Substitutions in a nanobody against a Streptomyces restriction endonuclease

The target is a restriction endonuclease from Streptomyces: MQFQQRETTSEWMVERGNPAKGFAQYAHLGAIDELMEKSPELRATIGTDYMVTPDITVSIPDDSAGLMGGAPWLHAAISCKWTIRSDRVQNIRHEFNGLIRHRRGRQPHLITVTAEPLPSRIVAIARGTGELDAVYHVAYDALDQAVRRVGNEKQLADWEECVNLRRILPYERLAETLIRW

The starting nanobody, numbered sequentially along its chain, is: QVQLQESGGGLVQAGDSLRLSCAASGRTSGIQEMGWFRQAPGKEREFVAGIGWYVSYTHYADFVKGRFTISRDNVKNTVYLQMNSLKPEDTAVYYCAARKYTYEGGEVEEVIYWGQGTQVTVSS

The two are predicted to dock like this:
Amino acid sequence: MQFQQRETTSEWMVERGNPAKGFAQYAHLGAIDELMEKSPELRATIGTDYMVTPDITVSIPDDSAGLMGGAPWLHAAISCKWTIRSDRVQNIRHEFNGLIRHRRGRQPHLITVTAEPLPSRIVAIARGTGELDAVYHVAYDALDQAVRRVGNEKQLADWEECVNLRRILPYERLAETLIRW
Amino acid sequence: QVQLQESGGGLVQAGDSLRLSCAASGRTSGIQEMGWFRQAPGKEREFVAGIGWYVSYTHYADFVKGRFTISRDNVKNTVYLQMNSLKPEDTAVYYCAARKYTYEGGEVEEVIYWGQGTQVTVSS
């Protein structure tokens, strides 16, 4: 991942497997963990939707060095999938809905990176009203050429709609896009 | 409640190294950050170092200047402060602290728990 760029005076941290509650917008969710520890019978009522661990997190350090400093701000949550079957589409949307619903403060960018070879599967996740900012493809140029060469009218139209609306983008553009946001 | 137990303090000579430990027990769910403060006689308690519990971020006071390193072992619920190149000015009681979010009375609150402290004395 090419997120170690120095666009400002702040240094970004790019990490794997960190729970959202370790970041400033979601730190308050630690109180729910404590509540569940005190009163496990509430588990059915509260559920686990608040428990989100993105594949990759891009965060910005908080340099306010008060009593102990502050947790970093989550800038982007990235779901990385080799392929995107229908169950993975549902999981991605569910996780990102959790990040939308439970934040205090600025919403992180919500991104999927994939090597999925089937354009229809990519279109399926790229569509939607707001759970996902965009899908970034690691072999975008080859896939775009293939859709334009051998796709039928519906496949091409669906693909072009997502590309024109910037819902499907080349992976190489990800770092630049995150810097601008 | 969170209970914090410091260990590893003692008397050393200038230039020596010392490693402090702080084990957290009790209701550790919700801990966001752990760290170290110190207080010399007649001075205010001052921040030394902090480390995120879930995310591996660290913060250091300016006077540390790379001499101290904070680390954690989440399996043992323990944080460590490795103190190298100790100076007489580092003489103080070192307190472990944990910053935690709790849910009490329908409210989310941020609370800081303190250990009892461990004495570090650096002779010239």

All structures here are predicted, and every effect on binding is judged from their computed interface scores rather than measured.

The first candidate, Y101N, scores level with its parent, the starting design. In CDR3, the tyrosine ring lies against the target's A27, H28 and A31, whereas asparagine hydrogen-bonds to the A27 backbone. Two hydrogen bonds elsewhere disappear, yet the ring seems dispensable. The parent stays.

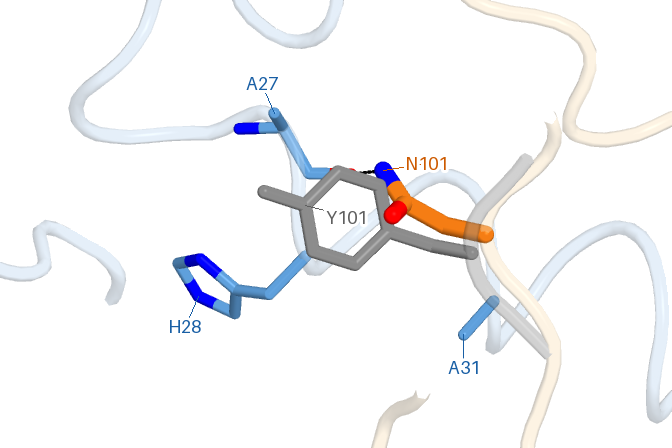
Y101N beside target A27, H28 and A31, with the old side chain gray, the new one orange and target residues blue. These views use one predicted model apiece and draw its polar contacts as dashes; the text counts only contacts that most of the models share.

S29N/G30L/S56P/Y57Q brings a large predicted loss. In the parent, S29 of CDR1 hydrogen-bonds to target E37, and Y57 of CDR2 rests on target G70, A71 and P72. Removing that ring or stiffening the loop with proline could hurt, but the candidate has no reliable pose to tell us.

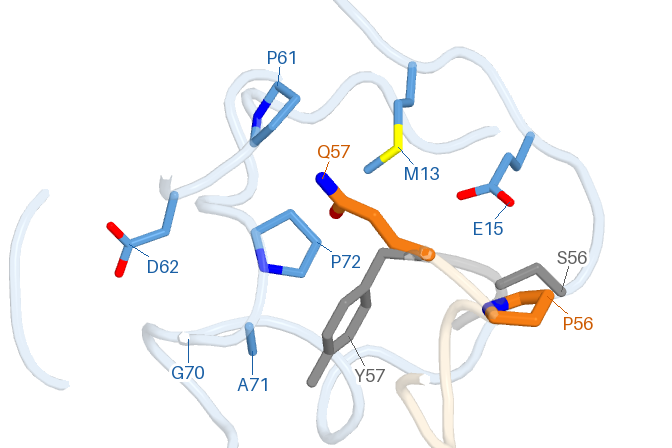
Y57Q and S56P, laid onto the parent's pose, near target E15, G70, A71 and P72.

Y54N/Y101I is far inferior by the score. In CDR2, Y54 covers the target's P19, K21 and G22, while asparagine reaches only P19. Isoleucine at 101 keeps only target A27, and the binder's Q32 loses its bond to the K21 backbone. Since position 101 has already tolerated losing its ring, I suspect Y54N, though it is not tested alone.

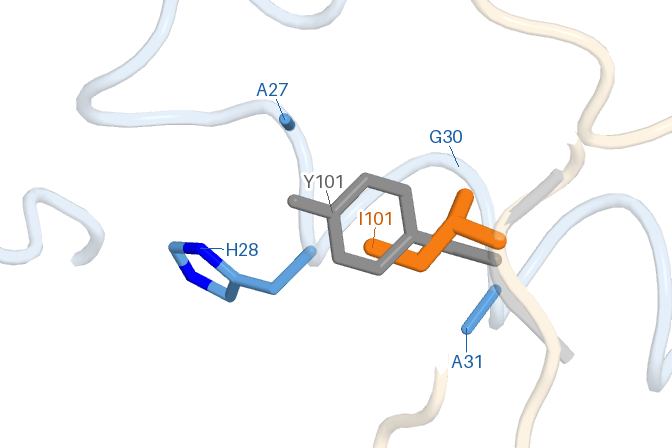
Y101I beside target A27, H28, G30 and A31.

With Q32G/S56G/V108L/I112P we see a predicted loss. Glycine gives up Q32's hydrogen bond to the target's K21 backbone. In CDR3, leucine only grazes target H28 and A31, where valine sat snugly, and proline abandons I112's hydrophobic contact with target L67. Any of these could contribute.

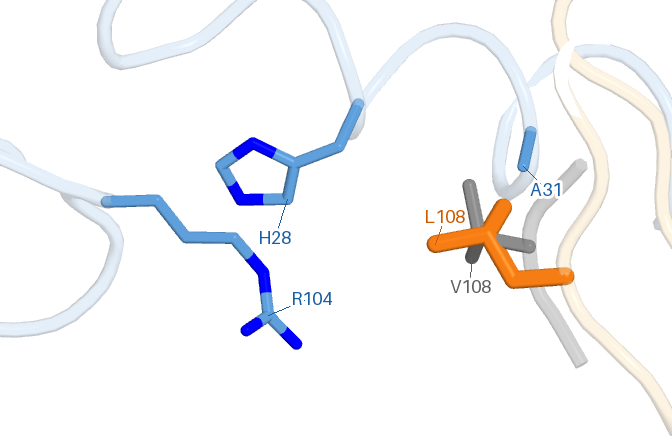
V108L near target H28, A31 and R104.

Y54L/Y57R/Y101L/V108A produces a large predicted loss. It removes three tyrosines that lie against the target and shortens the valine facing target H28 and A31. So much lost surface is a plausible cause, but the model cannot place this candidate with confidence.

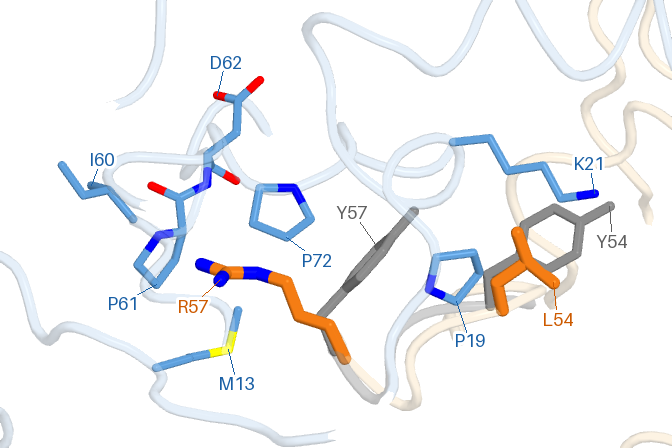
Y54L and Y57R, laid onto the parent's pose, near target P19, K21, D62 and P72.

For R27N/T102K, the score is essentially unchanged. In CDR1, arginine lies against the target's similarly charged K38, while asparagine hydrogen-bonds to E34 instead. Lysine at 102 makes less contact with target E34 than threonine does. These changes may offset one another, and the starting design remains the parent.

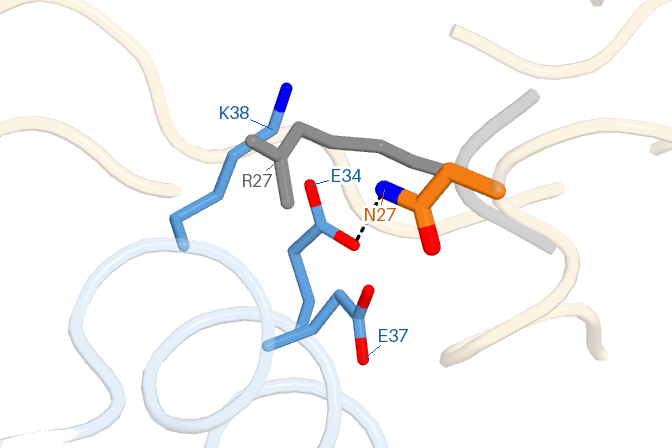
R27N near target E34, E37 and K38.

R27N/S29G/Y101N/T102K delivers a predicted gain and becomes the parent. N27 hydrogen-bonds to the target's E34 backbone and N101 to its A27 backbone. Target E37, formerly bonded to S29, now bonds to the backbones of binder T28 and G29, and the two chains' G30 residues bond backbone to backbone. This comes despite a lost salt bridge between binder E104 and target K38, and K102's proximity to that same lysine.

Only S29G is new to us, so glycine may let CDR1 settle closer to the target helix, although it could need the other substitutions to do so.

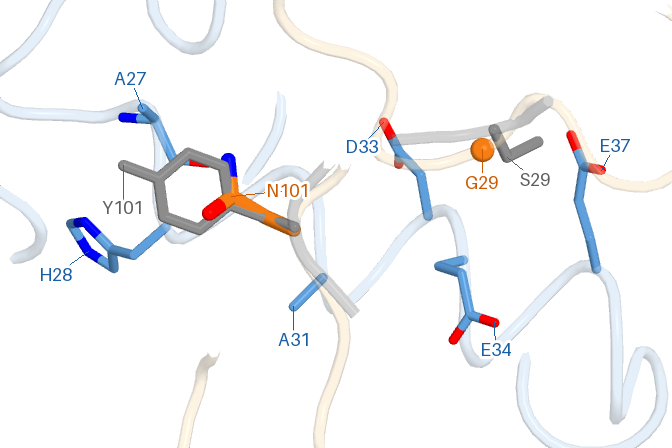
Y101N and S29G beside target A27, H28, A31, D33, E34 and E37.

T28L/G29A/V55P/Y103I is far inferior to this new parent by the score. It alters both CDR1 residues bonded to target E37, puts proline against target G22 and F23, and removes the ring lying on target A31, I32 and L35. No dependable pose emerges to separate these effects.

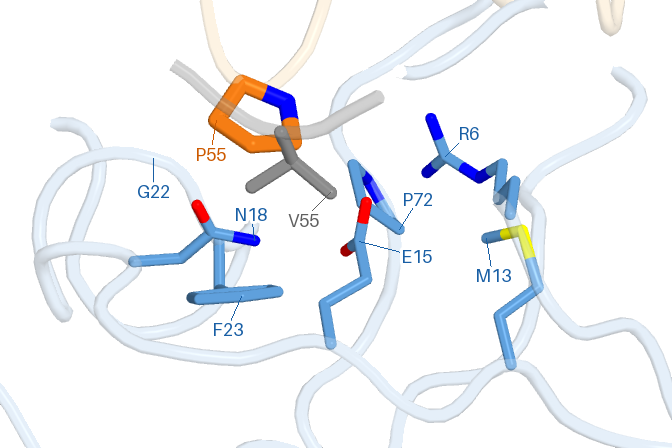
V55P near target N18, G22, F23 and P72.

A large predicted loss also follows G26D/Q32M/G35L/K100Y. Methionine cannot reproduce Q32's hydrogen bonds to the target backbone at K21 and G22, and tyrosine cannot replace K100's salt bridge to target E34. Two glycines at the interface also gain side chains. The pose is uncertain, so these remain possible explanations.

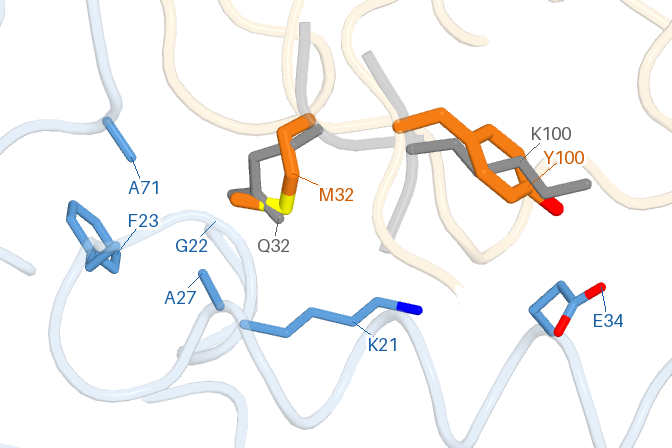
Q32M and K100Y near target K21, G22, A27 and E34.

V55G, on its own, gives a predicted loss. Valine nestles among the target's N18, G22, F23 and P72, while glycine merely brushes E15 and N18. We can infer that this CDR2 position needs a side chain to fill the space.

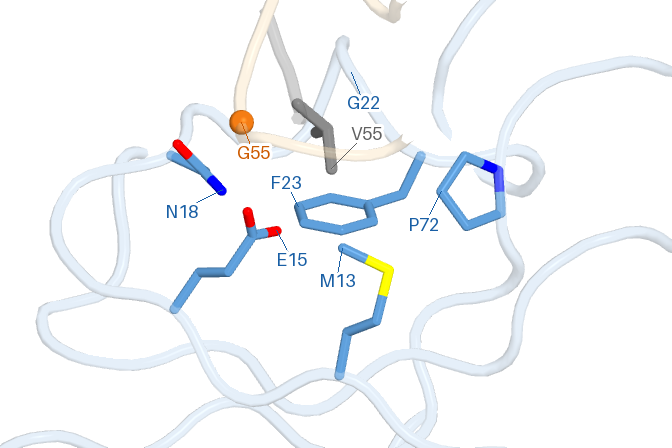
V55G near target E15, N18, G22, F23 and P72.

N27R/G29S/Y57N/N101E is inferior by the score. The nanobody adopts a different pose, in which R27 and S29 engage target D141, E101 pairs with target R166, and N57 has no lasting contact. The new salt bridges apparently fail to make up for the original site.

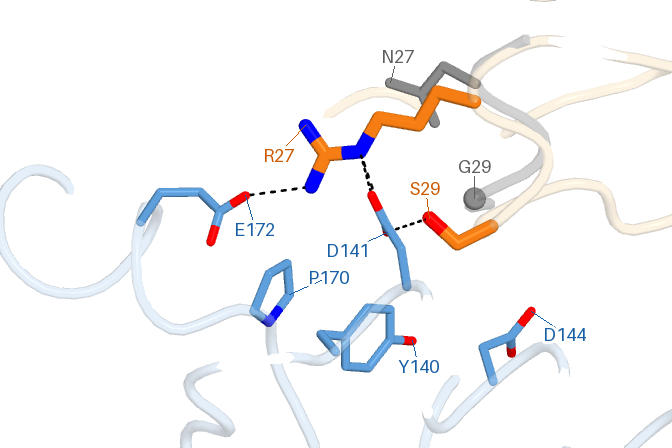
N27R and G29S, with the old binder laid onto the new pose, near target Y140, D141 and D144.

E33I/Y103F is superior by the score and is carried forward. Isoleucine in CDR1 meets target M68 just as glutamate does, and phenylalanine keeps tyrosine's contacts with target A31, I32 and L35. Both substitutions remove polar groups beside hydrophobic surfaces, which probably makes burial easier, though neither can take the credit alone. The binder's H59 also regains a hydrogen bond to the target's G70 backbone.

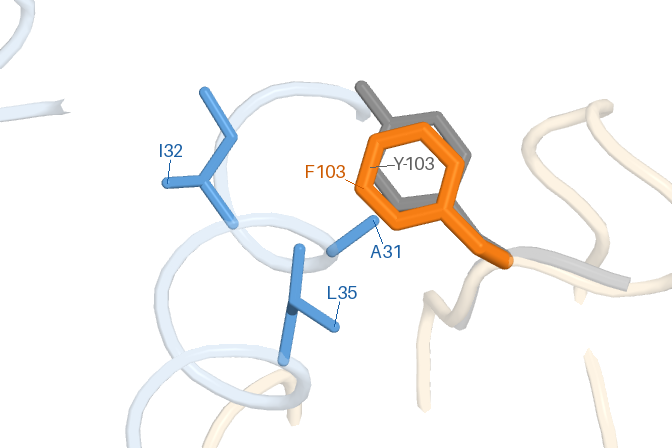
Y103F against target A31, I32 and L35.

Next, E107S/V108F shows a predicted loss. Position 107 makes no stable target contact either way. Phenylalanine at 108 keeps target A31 but loses H28, and the binder's F103 loses target A31 and I32, suggesting that the added bulk disturbs CDR3 packing.

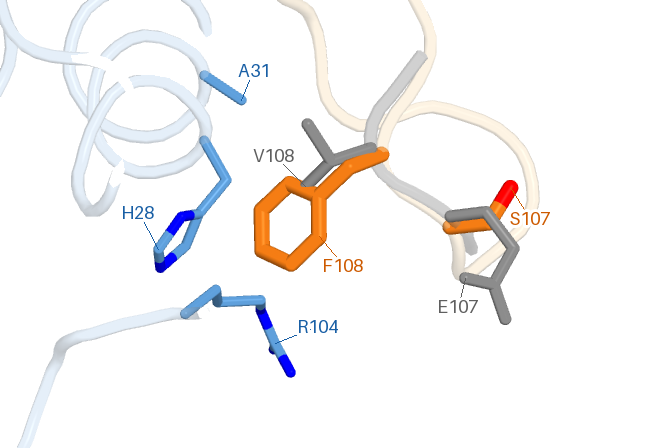
V108F and E107S near target H28, A31 and R104.

By the score, G35R/Y57W is inferior. Arginine adds a hydrogen bond to the target's G69 backbone, but tryptophan retains only target M13 and P72, losing G70 and A71. Binder F37 also parts from target M68, and H59 from G69 and G70. The larger side chains may be crowding this target loop.

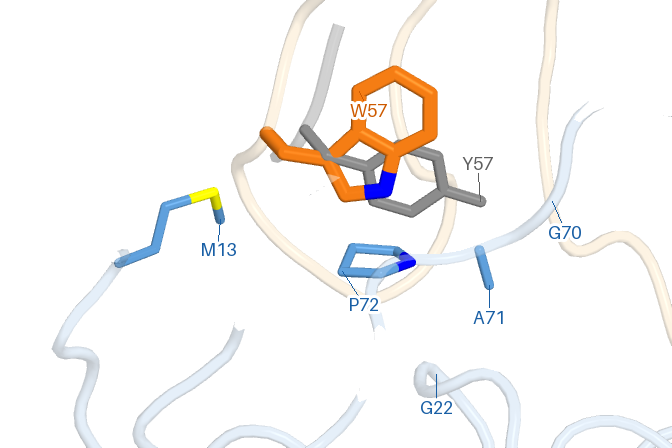
Y57W near target M13, G70, A71 and P72.

G29Y/H59E/V108L/I112K leads to a large predicted loss, with no trustworthy pose. Tyrosine adds bulk where CDR1 approaches the target helix, and leucine enlarges position 108. Glutamate replaces the histidine bonded to target G70, close to the acidic D62 and D63, while lysine puts a charge by target L67. Each is a plausible liability.

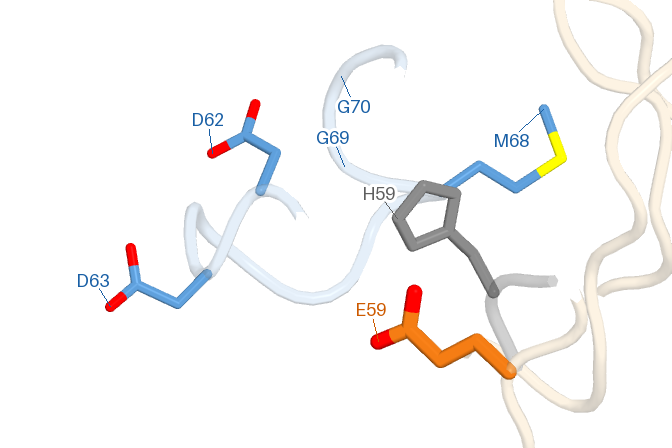
H59E near target D62, D63, G69 and G70.

V55T yields a predicted gain and is kept. Threonine, branched like valine, stays against target G22 and F23 and meets P72 in place of N18. The neighboring binder S56 now hydrogen-bonds to target E15 through both backbone and side chain, and Y57 reaches target P61, although H59 lets go of G69 and G70. Threonine seems to fill the space glycine leaves empty while letting CDR2 shift favorably.

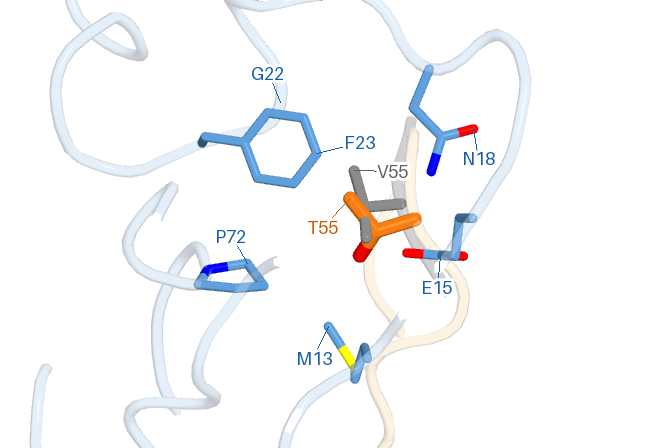
V55T near target E15, N18, G22, F23 and P72.

The best design overall therefore carries R27N/S29G/E33I/V55T/Y101N/T102K/Y103F. It is far superior to the start by the score, and its interface is predicted with confidence.

Its sequence is: QVQLQESGGGLVQAGDSLRLSCAASGNTGGIQIMGWFRQAPGKEREFVAGIGWYTSYTHYADFVKGRFTISRDNVKNTVYLQMNSLKPEDTAVYYCAARKNKFEGGEVEEVIYWGQGTQVTVSS

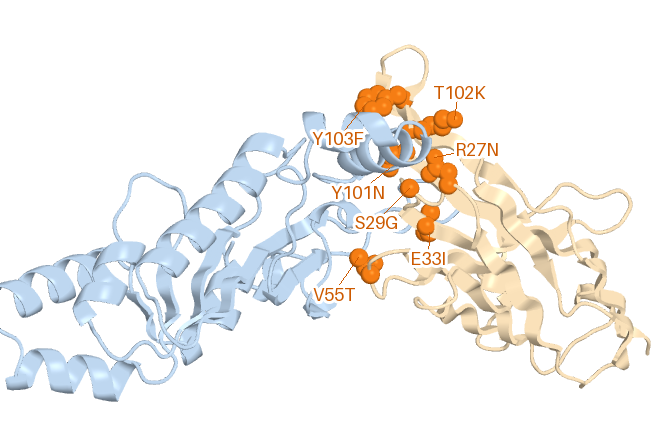
The final complex, with the target pale blue, the binder pale orange and side chains that differ from the start as orange spheres.

So what does this target want? Along its helix from A27 to K38, the predictions favor a close CDR1 approach with binder N27 and G29, a hydrogen-bonding asparagine at 101, a positive K100 opposite target E34, and hydrophobic F103 and compact V108 around target A31. At the target's L67 and M68, they favor a nonpolar surface made of binder I33, A97, I112 and the framework's F37 and F47. Between target M13 and F23, and at P72, they favor the binder's Y54 and Y57, with a small branched threonine at 55 and hydrogen bonds from Q32 and S56.

The predictions argue against emptying position 55. More tentatively, because these substitutions come in groups, they disfavor enlarging positions 29, 35 or 108, putting proline in CDR2, and replacing Q32, I112 or either contacting CDR2 tyrosine.